# Designing a minibinder against MutT

Our target is the DNA mismatch repair protein MutT, from Micromonosporaceae.

Target sequence: MQAAGILLVRPDGSVLLQLRDDHAPTDANRWGIPGGLVNPGETPEAAARRELLEETGLVINTELTLFWTGATADKRLTAHVYCAATDASQEEIVVGEGRAMEFVPADKVASIALADNARPVLLDFVSSERFKRLAPSAMI

Starting binder: MKKELSKMTLEELAEYAKSFDFDFYEYLNSEDSEIGPFASMFNFSKKDWKEILADLLEEIIEEQ

Folding the sequences together gives this model.
């Protein structure tokens, strides 16, 4: 099985995160990276676009850039995290079924209740050269 | 397998898995889970969780 997600960032450095509900099987009431399973016959990039559309109503038509990849030791599950810039505002988000979807300022990412395994990827991203290129108006 | 796993809700499938001595939610939160780290990264939908559980359960049933 494959999973795909997206680090969507505004020019000011705010990153789109998804709050889990209190019934989530893991990391209930914590913020994580938007994403889901890749469908049969779908590429991981296409899945990241589809999951974003399903969860927020946002469409990204530009090429996504791979930021992170990982796999279980048995390769039962592989994961792909893409990144992209957006000019979308918080008001344009139409939350699908579930919890909040919010653009979180980069300087707040380390202080909110992040899902345990999303945390290292997010902290690496907001300190990366890739982030600086995607978010030219971000503080520091 | 006598039942179609895809027709069950996530809750029904998780209860059905217990009849094979497999507690899905305990597994996901255990240190031995290889899927737990990715579950901790992404917010999987109920549909996605059903697919993950069905895949694991089919392997467990075939081993019996």
């Amino acid at each position: 099985m494959q999973a795909a997600g997206i680090l969507l960032v505004r020019p000011d450095g705010s990153v789109l995160l998804q709050l889990r509900d209190d019934h989530a099987p893991t990391d209930a009431n914590r913020w994580g990276i938007p994403g889901g399973l890749v469908n049969p016959g779908e590429t991981p990039e296409a899945a990241a676009r589809r999951e974003l559309l399903e969860e927020t109503g946002l469409v990204i038509n530009t090429e996504l850039t791979l930021f992170w990849t990982g796999a279980t030791a048995d390769k039962r599950l592989t994961a792909h995290v893409y990144c992209a810039a957006t000019d979308a505002s918080q008001e344009e988000i139409v939350v699908g079924e579930g919890r909040a979807m919010e653009f979180v300022p980069a300087d707040k990412v380390a202080s909110i209740a992040l899902a345990d395994n999303a945390r290292p990827v997010l902290l690496d991203f907001v300190s990366s050269e890739r982030f600086k290129r995607l978010a030219p108006s971000a503080m520091i | 397998m006598k039942k179609e796993l895809s027709k069950m809700t996530l809750e029904e499938l998780a209860e059905y898995a217990k009849s094979f001595d497999f507690d899905f939610y305990e597994y996901l939160n255990s240190e031995d889970s290889e899927i737990g780290p990715f579950a901790s990264m992404f917010n999987f939908s109920k549909k996605d969780w059903k697919e993950i559980l069905a895949d694991l359960l089919e392997e467990i049933i075939e081993e019996q």

Every structure and outcome here comes from a model's prediction, and none from an experiment.

## The loop beside target Ile33 and its flanking helices

We begin with methionine in place of Leu28 and isoleucine in place of Met41 in the binder. Given these mutations, the model expects improved binding, and this design becomes the current lead.

Branched Ile41 does what methionine did, lying against target Trp68 and Asn117 and sharing a backbone hydrogen bond with target Ile33. Nearby, binder Asn43 gains its own backbone bond to Ile33, while Met28 only grazes target Thr26. The loop may be better seated, but we cannot credit either mutation alone.

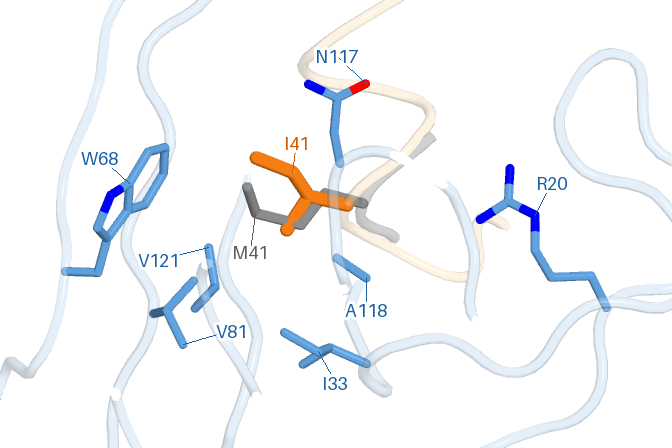
Isoleucine (orange) in place of binder Met41 (gray), with target residues including Ile33, Trp68 and Asn117 in blue. Dashes in these pictures mark polar contacts in a single prediction; the text goes by what most predictions agree on, which may be fewer bonds.

Next come serine in place of Asn43, alanine in place of Ser45, leucine in place of Glu58 and lysine in place of Glu62. The prediction is probably a better binder, and all four carry forward.

Ser43 keeps the backbone bond to target Ile33 and adds hydrogen bonds to the backbones of target Gln18 and Gly32. A short hydroxyl side chain plausibly fits here better than an amide. Ala45 merely brushes target Glu55, and the other two make no lasting contact, so serine is the likeliest contributor, though it is not tested alone.

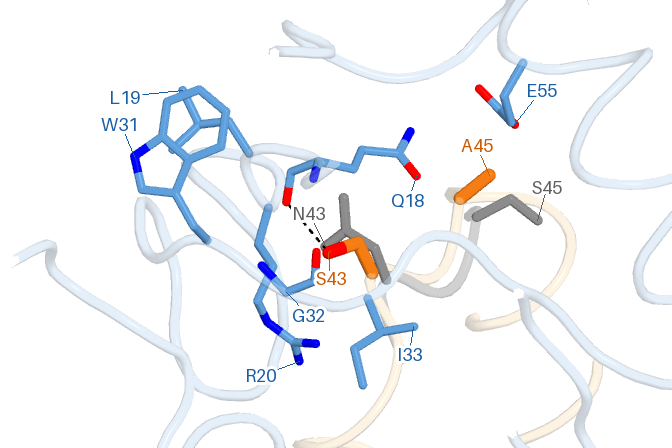
Serine in place of Asn43 and alanine in place of Ser45, with target Gln18, Gly32, Ile33 and Glu55.

With isoleucine in place of Phe24 and asparagine in place of binder Glu51, predicted affinity falls far below the current lead's.

The Phe24 ring rests on target Pro25, a contact isoleucine does not keep, and binder Met28 loses that proline too. Asparagine, shorter than glutamate, hardly reaches target Leu37. Either loss of packing could explain the drop.

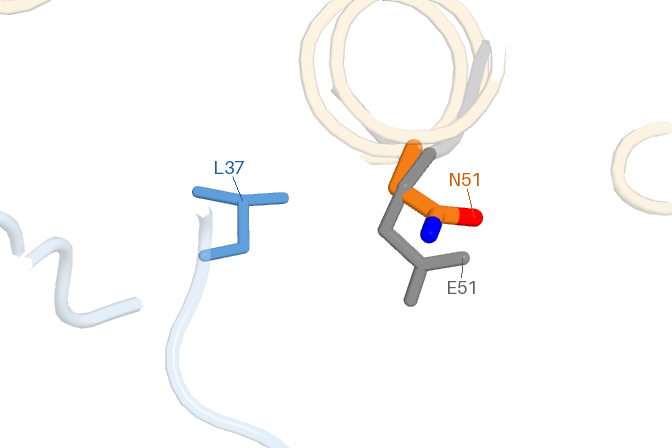
Asparagine in place of binder Glu51, beside target Leu37.

## Around target Pro25 and Thr26

Given tyrosine in place of Ser40 and glutamate in place of Lys47, the model expects greatly diminished binding.

Ser40 hydrogen-bonds to target Asp27 and to the backbone from Asp116 to Ala118. Tyrosine trades that network for packing against target Pro25, Thr26 and Asn117. Meanwhile, reversing the charge of Lys47 removes its salt bridges to target Glu51 and Glu54. Both mutations look costly.

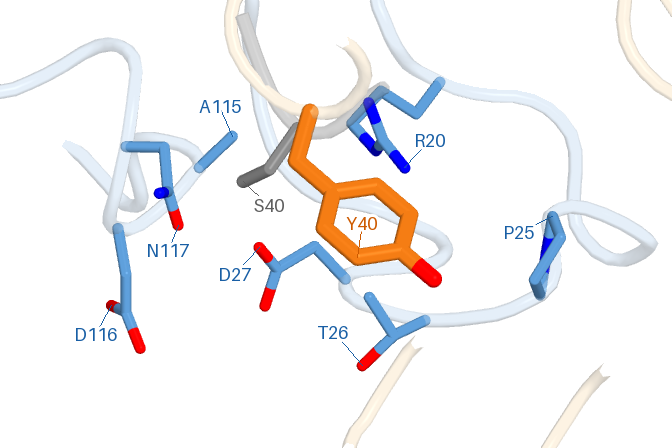
Tyrosine in place of Ser40, with target Pro25, Thr26, Asp27 and Asn117.

Now we pair phenylalanine in place of Met28 with, again, glutamate in place of Lys47. This is probably a worse binder, according to the model.

Phe28 reaches target Thr26 as well as Pro25, but binder Phe24 loses its hold on that proline. The lysine's salt bridges vanish again. Since both weaker designs share Glu47, we can suspect that the target's acidic helix prefers a positive partner.

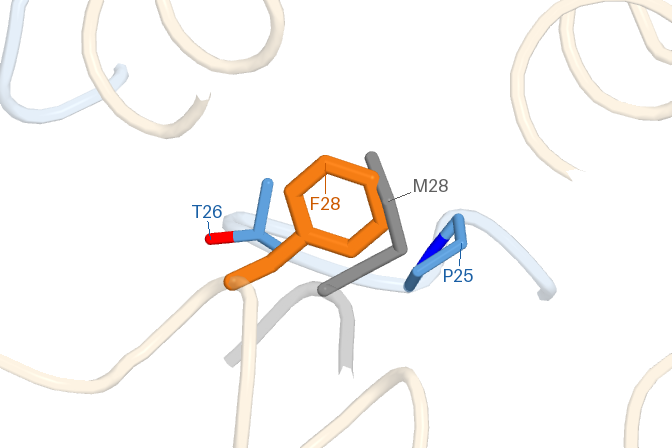
Phenylalanine in place of Met28, beside target Pro25 and Thr26.

For phenylalanine in place of Tyr25 and arginine in place of Ala39, computed affinity shows a steep decline from the current lead.

Phe25 still covers target Pro25 but, lacking the hydroxyl, loses the hydrogen bond to the backbone of target His23. Arg39 gives up alanine's backbone bond to target Arg20 and brings a bulky positive group near another, which may add to the damage.

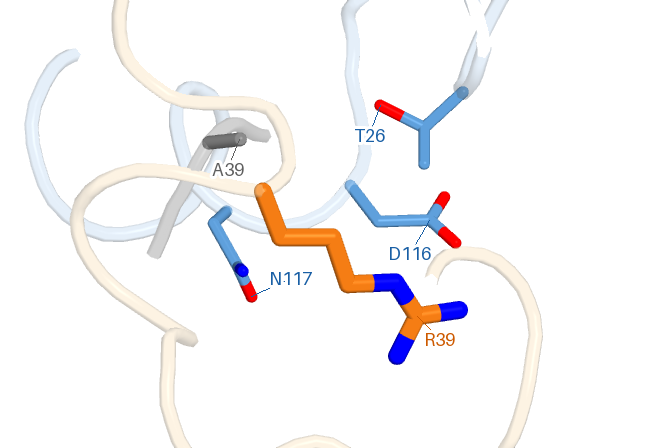
Arginine in place of Ala39, with target Thr26, Asp116 and Asn117.

## The strands around target Trp68 and Ala79

Given leucine in place of Phe38 and glycine in place of Ser43, the model expects essentially unaltered binding, so the current lead stays.

Leucine covers much the same strand surface as the ring, gaining target Trp68 and losing Thr72. Glycine drops serine's bonds to target Gln18 and Gly32 but retains the backbone pairing with Ile33. Both mutations may be harmless, or a gain may cancel a loss.

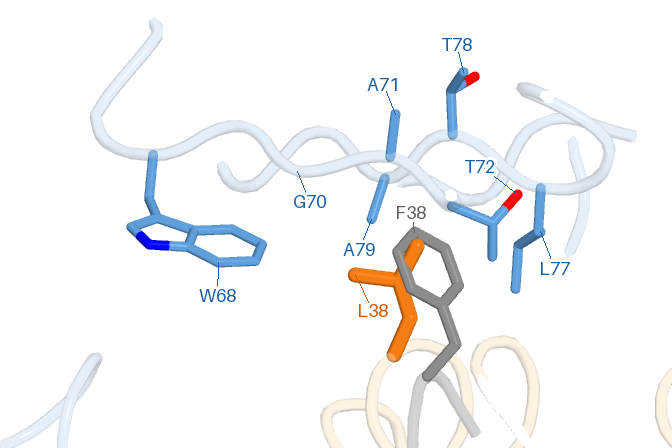
Leucine in place of Phe38, with target Trp68, Thr72, Leu77 and Ala79.

Take instead methionine in place of Phe38 and leucine in place of Phe42. The prediction is probably a neutral change, and neither is kept.

Met38 also reaches target Trp68. Leu42 still sits against target Ala3, Ala4, Gly5, Ile33 and Gly35, though it falls short of Ala79 and Val81. Apparently these nonpolar surfaces can accept hydrophobic side chains without an aromatic ring.

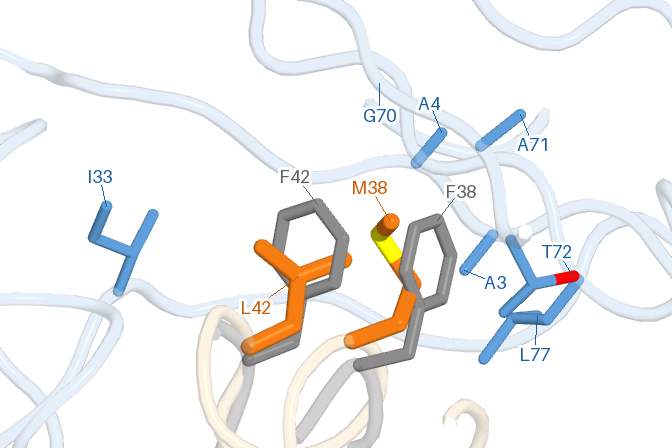
Leucine in place of Phe42 and methionine in place of Phe38, with target Ala3, Ile33, Gly70 and Leu77.

With glutamine in place of Pro37 and leucine in place of Phe38, predicted affinity improves on the current lead, and we keep both.

Leu38 again gains target Trp68, and binder Ile35 settles against target Arg76. Gln37 loses proline's backbone bond to target Asn117, so its contacts offer no explanation. Replacing a rigid proline might let this helix adjust, or leucine might bring a benefit that Gly43 masked earlier.

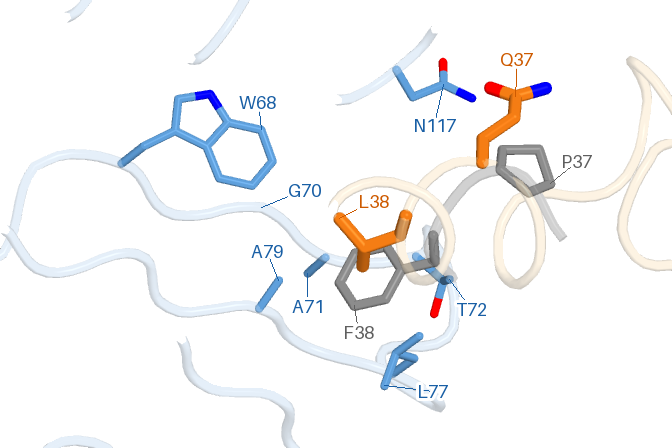
Leucine in place of Phe38 and glutamine in place of Pro37, with target Trp68, Leu77 and Asn117.

## From target Arg76 across to Arg20

Given leucine in place of Ile35 and phenylalanine in place of Asp55, the model expects about the same binding, and the current lead stands.

Leu35 touches target Arg76 and Leu77 just as isoleucine does. Phe55 gives up a salt bridge and a backbone hydrogen bond to target Arg76, but lies against both that arginine and target Met1. Packing may make up for the lost polar contacts.

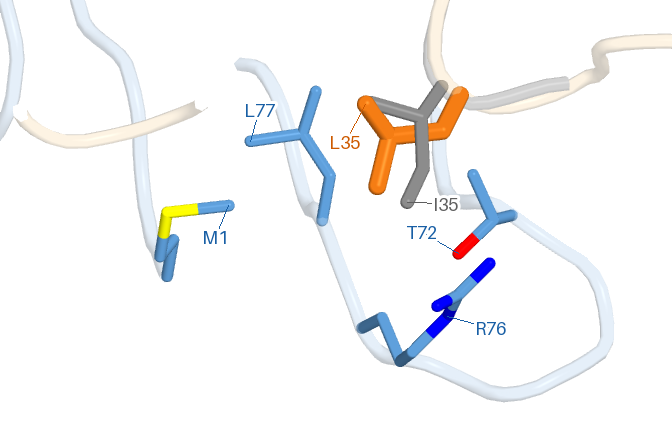
Leucine in place of Ile35, with target Met1, Thr72, Arg76 and Leu77.

The next design has isoleucine in place of Ala54, again with phenylalanine in place of Asp55. The model calls it probably neutral, and it is set aside.

Neither residue at binder position 54 holds onto the target. Phe55 packs as before, while binder Glu59 takes up a salt bridge with target Arg76. The bridge from Asp55 therefore seems replaceable.

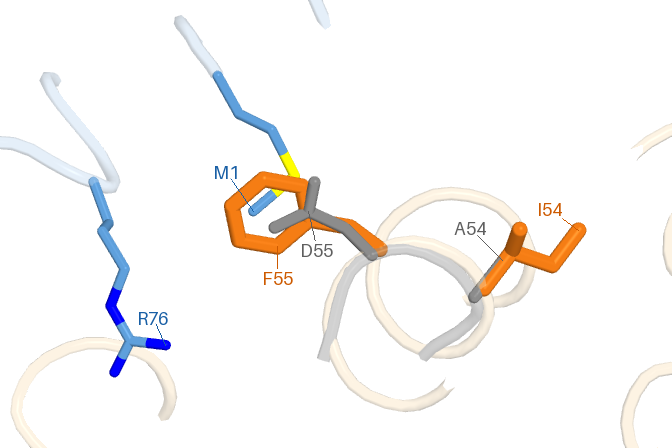
Phenylalanine in place of Asp55 and isoleucine in place of Ala54, with target Met1 and Arg76.

Now consider valine in place of Ile41, glutamate in place of Lys46, isoleucine in place of Leu53 and phenylalanine in place of Asp55. Computed affinity shows no real departure from the current lead, which we retain.

Valine keeps the packing against target Trp68 and Asn117, though the backbone bond to Ile33 goes. Glu46 lets go of target Glu97, position 53 stays off the interface, and Phe55 behaves as before. Unless effects cancel, the Lys46 contact appears dispensable.

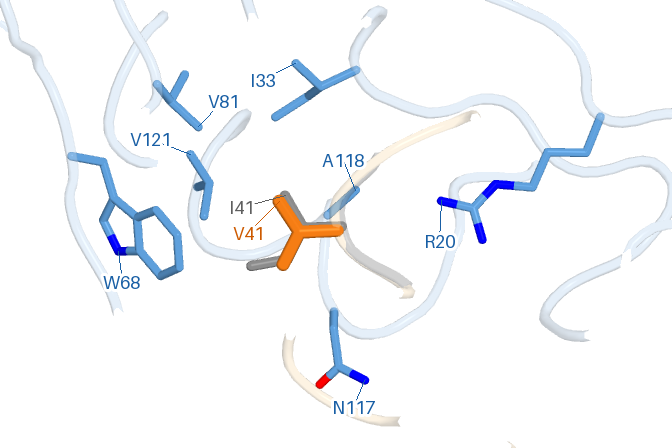
Valine in place of Ile41, with target Ile33, Trp68 and Asn117.

Given glutamate in place of Ala39, aspartate in place of binder Glu51, proline in place of Asp55 and arginine in place of Glu59, the model expects much weaker binding.

Glu39 gains a salt bridge to target Arg20 and a hydrogen bond to Thr26. However, Asp51 scarcely reaches target Leu37, and Pro55 loses target Met1 and Arg76 while probably distorting its own helix. Arg59 then sets a positive charge beside target Arg76. These costs seem to outweigh anything the new bridge offers.

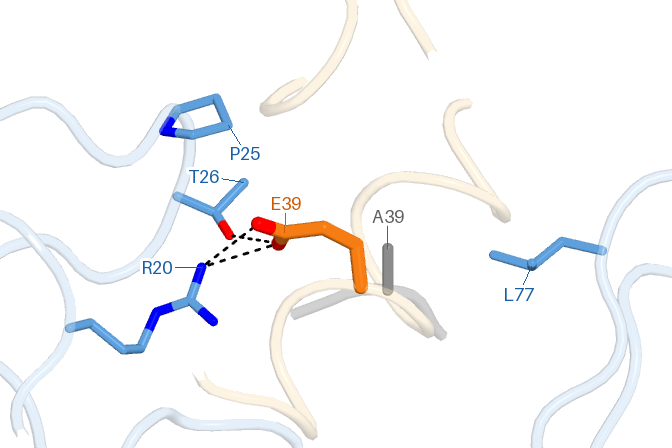
Glutamate in place of Ala39, with target Arg20, Pro25, Thr26 and Leu77.

We turn to lysine in place of Glu34, valine in place of Ile41, asparagine in place of Lys46 and glutamate in place of Leu56. The prediction is probably a worse binder.

Lys34 loses glutamate's hydrogen bond to the backbone of target Ala73 and most of its contact with Thr72. Glu56 forms a salt bridge with target Arg76, but removes a leucine that may support the binder's fold. Val41 again loses its bond to target Ile33, and Asn46 only skims Glu97. Similar losses were tolerated earlier, so suspicion falls on positions 34 and 56.

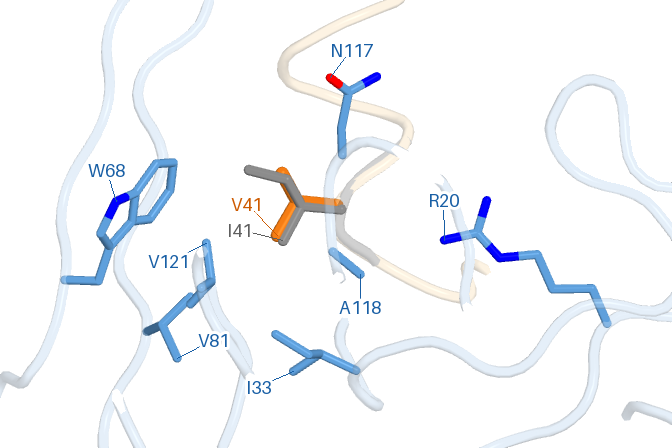
Valine in place of Ile41, with target Arg20, Ile33, Trp68 and Asn117.

## The binder's central loop and its neighbors

With phenylalanine in place of Ser40 and arginine in place of Lys46, modelled affinity declines from the current lead.

Like tyrosine before it, Phe40 lies against target Pro25, Thr26 and Asn117, and serine's hydrogen bond to Asn117 is lost. Binder Ser43 also loses a bond to target Arg20. Arg46 leaves target Glu97 for His23 and a salt bridge with Asp21. Both designs with a ring at position 40 fare poorly, suggesting a site suited to a small polar residue.

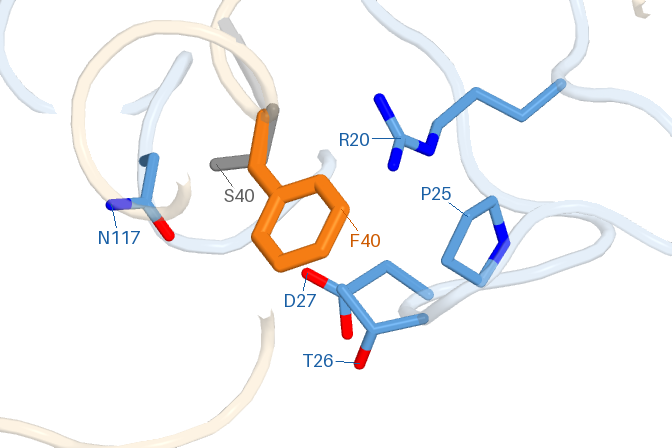
Phenylalanine in place of Ser40, with target Arg20, Pro25, Thr26 and Asn117.

Given tyrosine in place of Glu34, histidine in place of Lys46, glycine in place of Lys47 and glutamine in place of Asp48, the model expects sharply diminished binding.

Gln48 replaces a like-charge encounter with target Glu51 by a hydrogen bond, which looks helpful. But Gly47 forfeits the salt bridges to target Glu51 and Glu54 and may loosen its helix. Tyr34 loses the bond to target Ala73, and His46 hardly meets Glu97. Once more, removing Lys47 accompanies a decline, although never as a lone mutation.

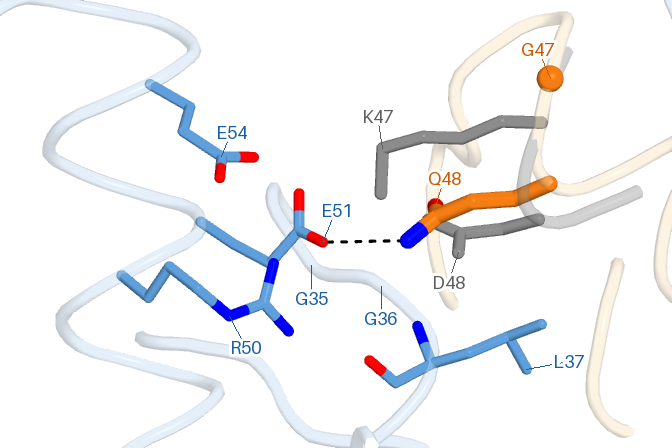
Glutamine in place of Asp48 and glycine in place of Lys47, with target Leu37, Arg50, Glu51 and Glu54.

Now we put phenylalanine in place of Leu38 and methionine in place of Phe42. The model suggests this is probably a worse binder.

Phe38 covers nearly the same surface as leucine, Trp68 of the target included. Met42 loses target Gly5 and Val81, so its flexible chain may fill the pocket less well. Yet Leu42 also lost Val81 without an evident penalty, and restoring Phe38 may undo an earlier gain, so the cause stays open.

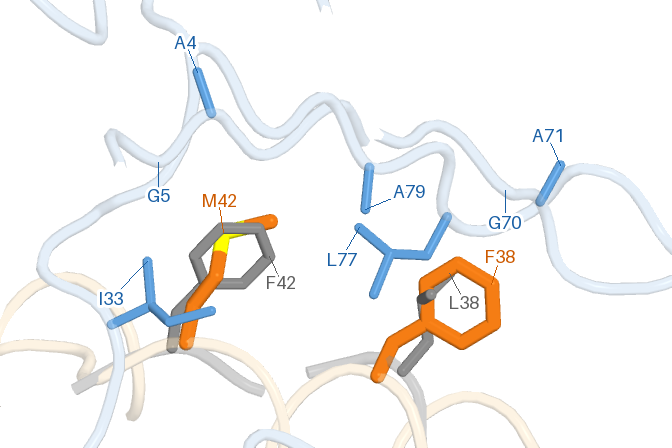
Methionine in place of Phe42 and phenylalanine in place of Leu38, with target Ala4, Gly5, Leu77 and Ala79.

## The whole interface

The best design overall is the one that introduces Gln37 with Leu38, carrying forward Met28, Ile41, Ser43, Ala45, Leu58 and Lys62. It is predicted to bind far better than the start, and the model is confident in its interface.

Final binder: MKKELSKMTLEELAEYAKSFDFDFYEYMNSEDSEIGQLASIFSFAKKDWKEILADLLLEIIKEQ

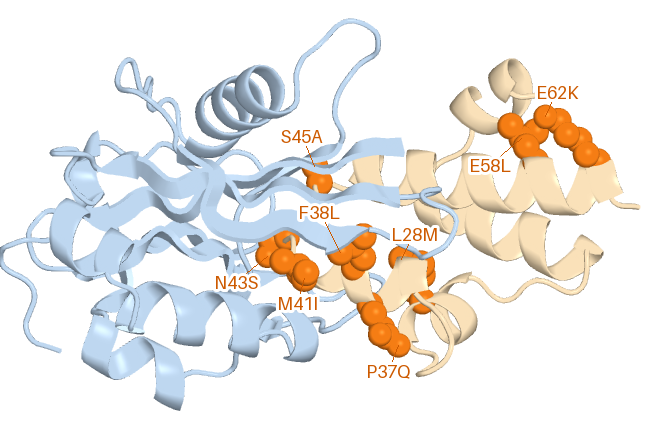
The final complex, with the target pale blue, the binder pale orange and side chains that differ from the start as orange spheres.

So what does this target want? The predictions favor a hydrophobic center, with binder Leu38 on the strands around target Trp68, Ile41 against Trp68 and Asn117, and Phe42 and Phe44 near target Ala3. Among these, they favor small hydrogen-bonding residues, Ser40 and Ser43, and backbone pairing with target Ile33.

Around that center, they favor binder Phe24 and Tyr25 on target Pro25, Glu34 at the backbone of target Ala73, and binder Glu51 reaching target Leu37. They also favor a positive Lys47 facing target Glu51 and Glu54. Binder position 55 accepts aspartate or phenylalanine, and positions 35, 53 and 54 tolerate the hydrophobic swaps we have seen.

Because the mutations come in groups, each warning is an inference. Still, the predictions argue against rings at binder position 40, arginine at 39, removing the positive charge at 47, proline at 55 and a positive residue at 59 beside target Arg76.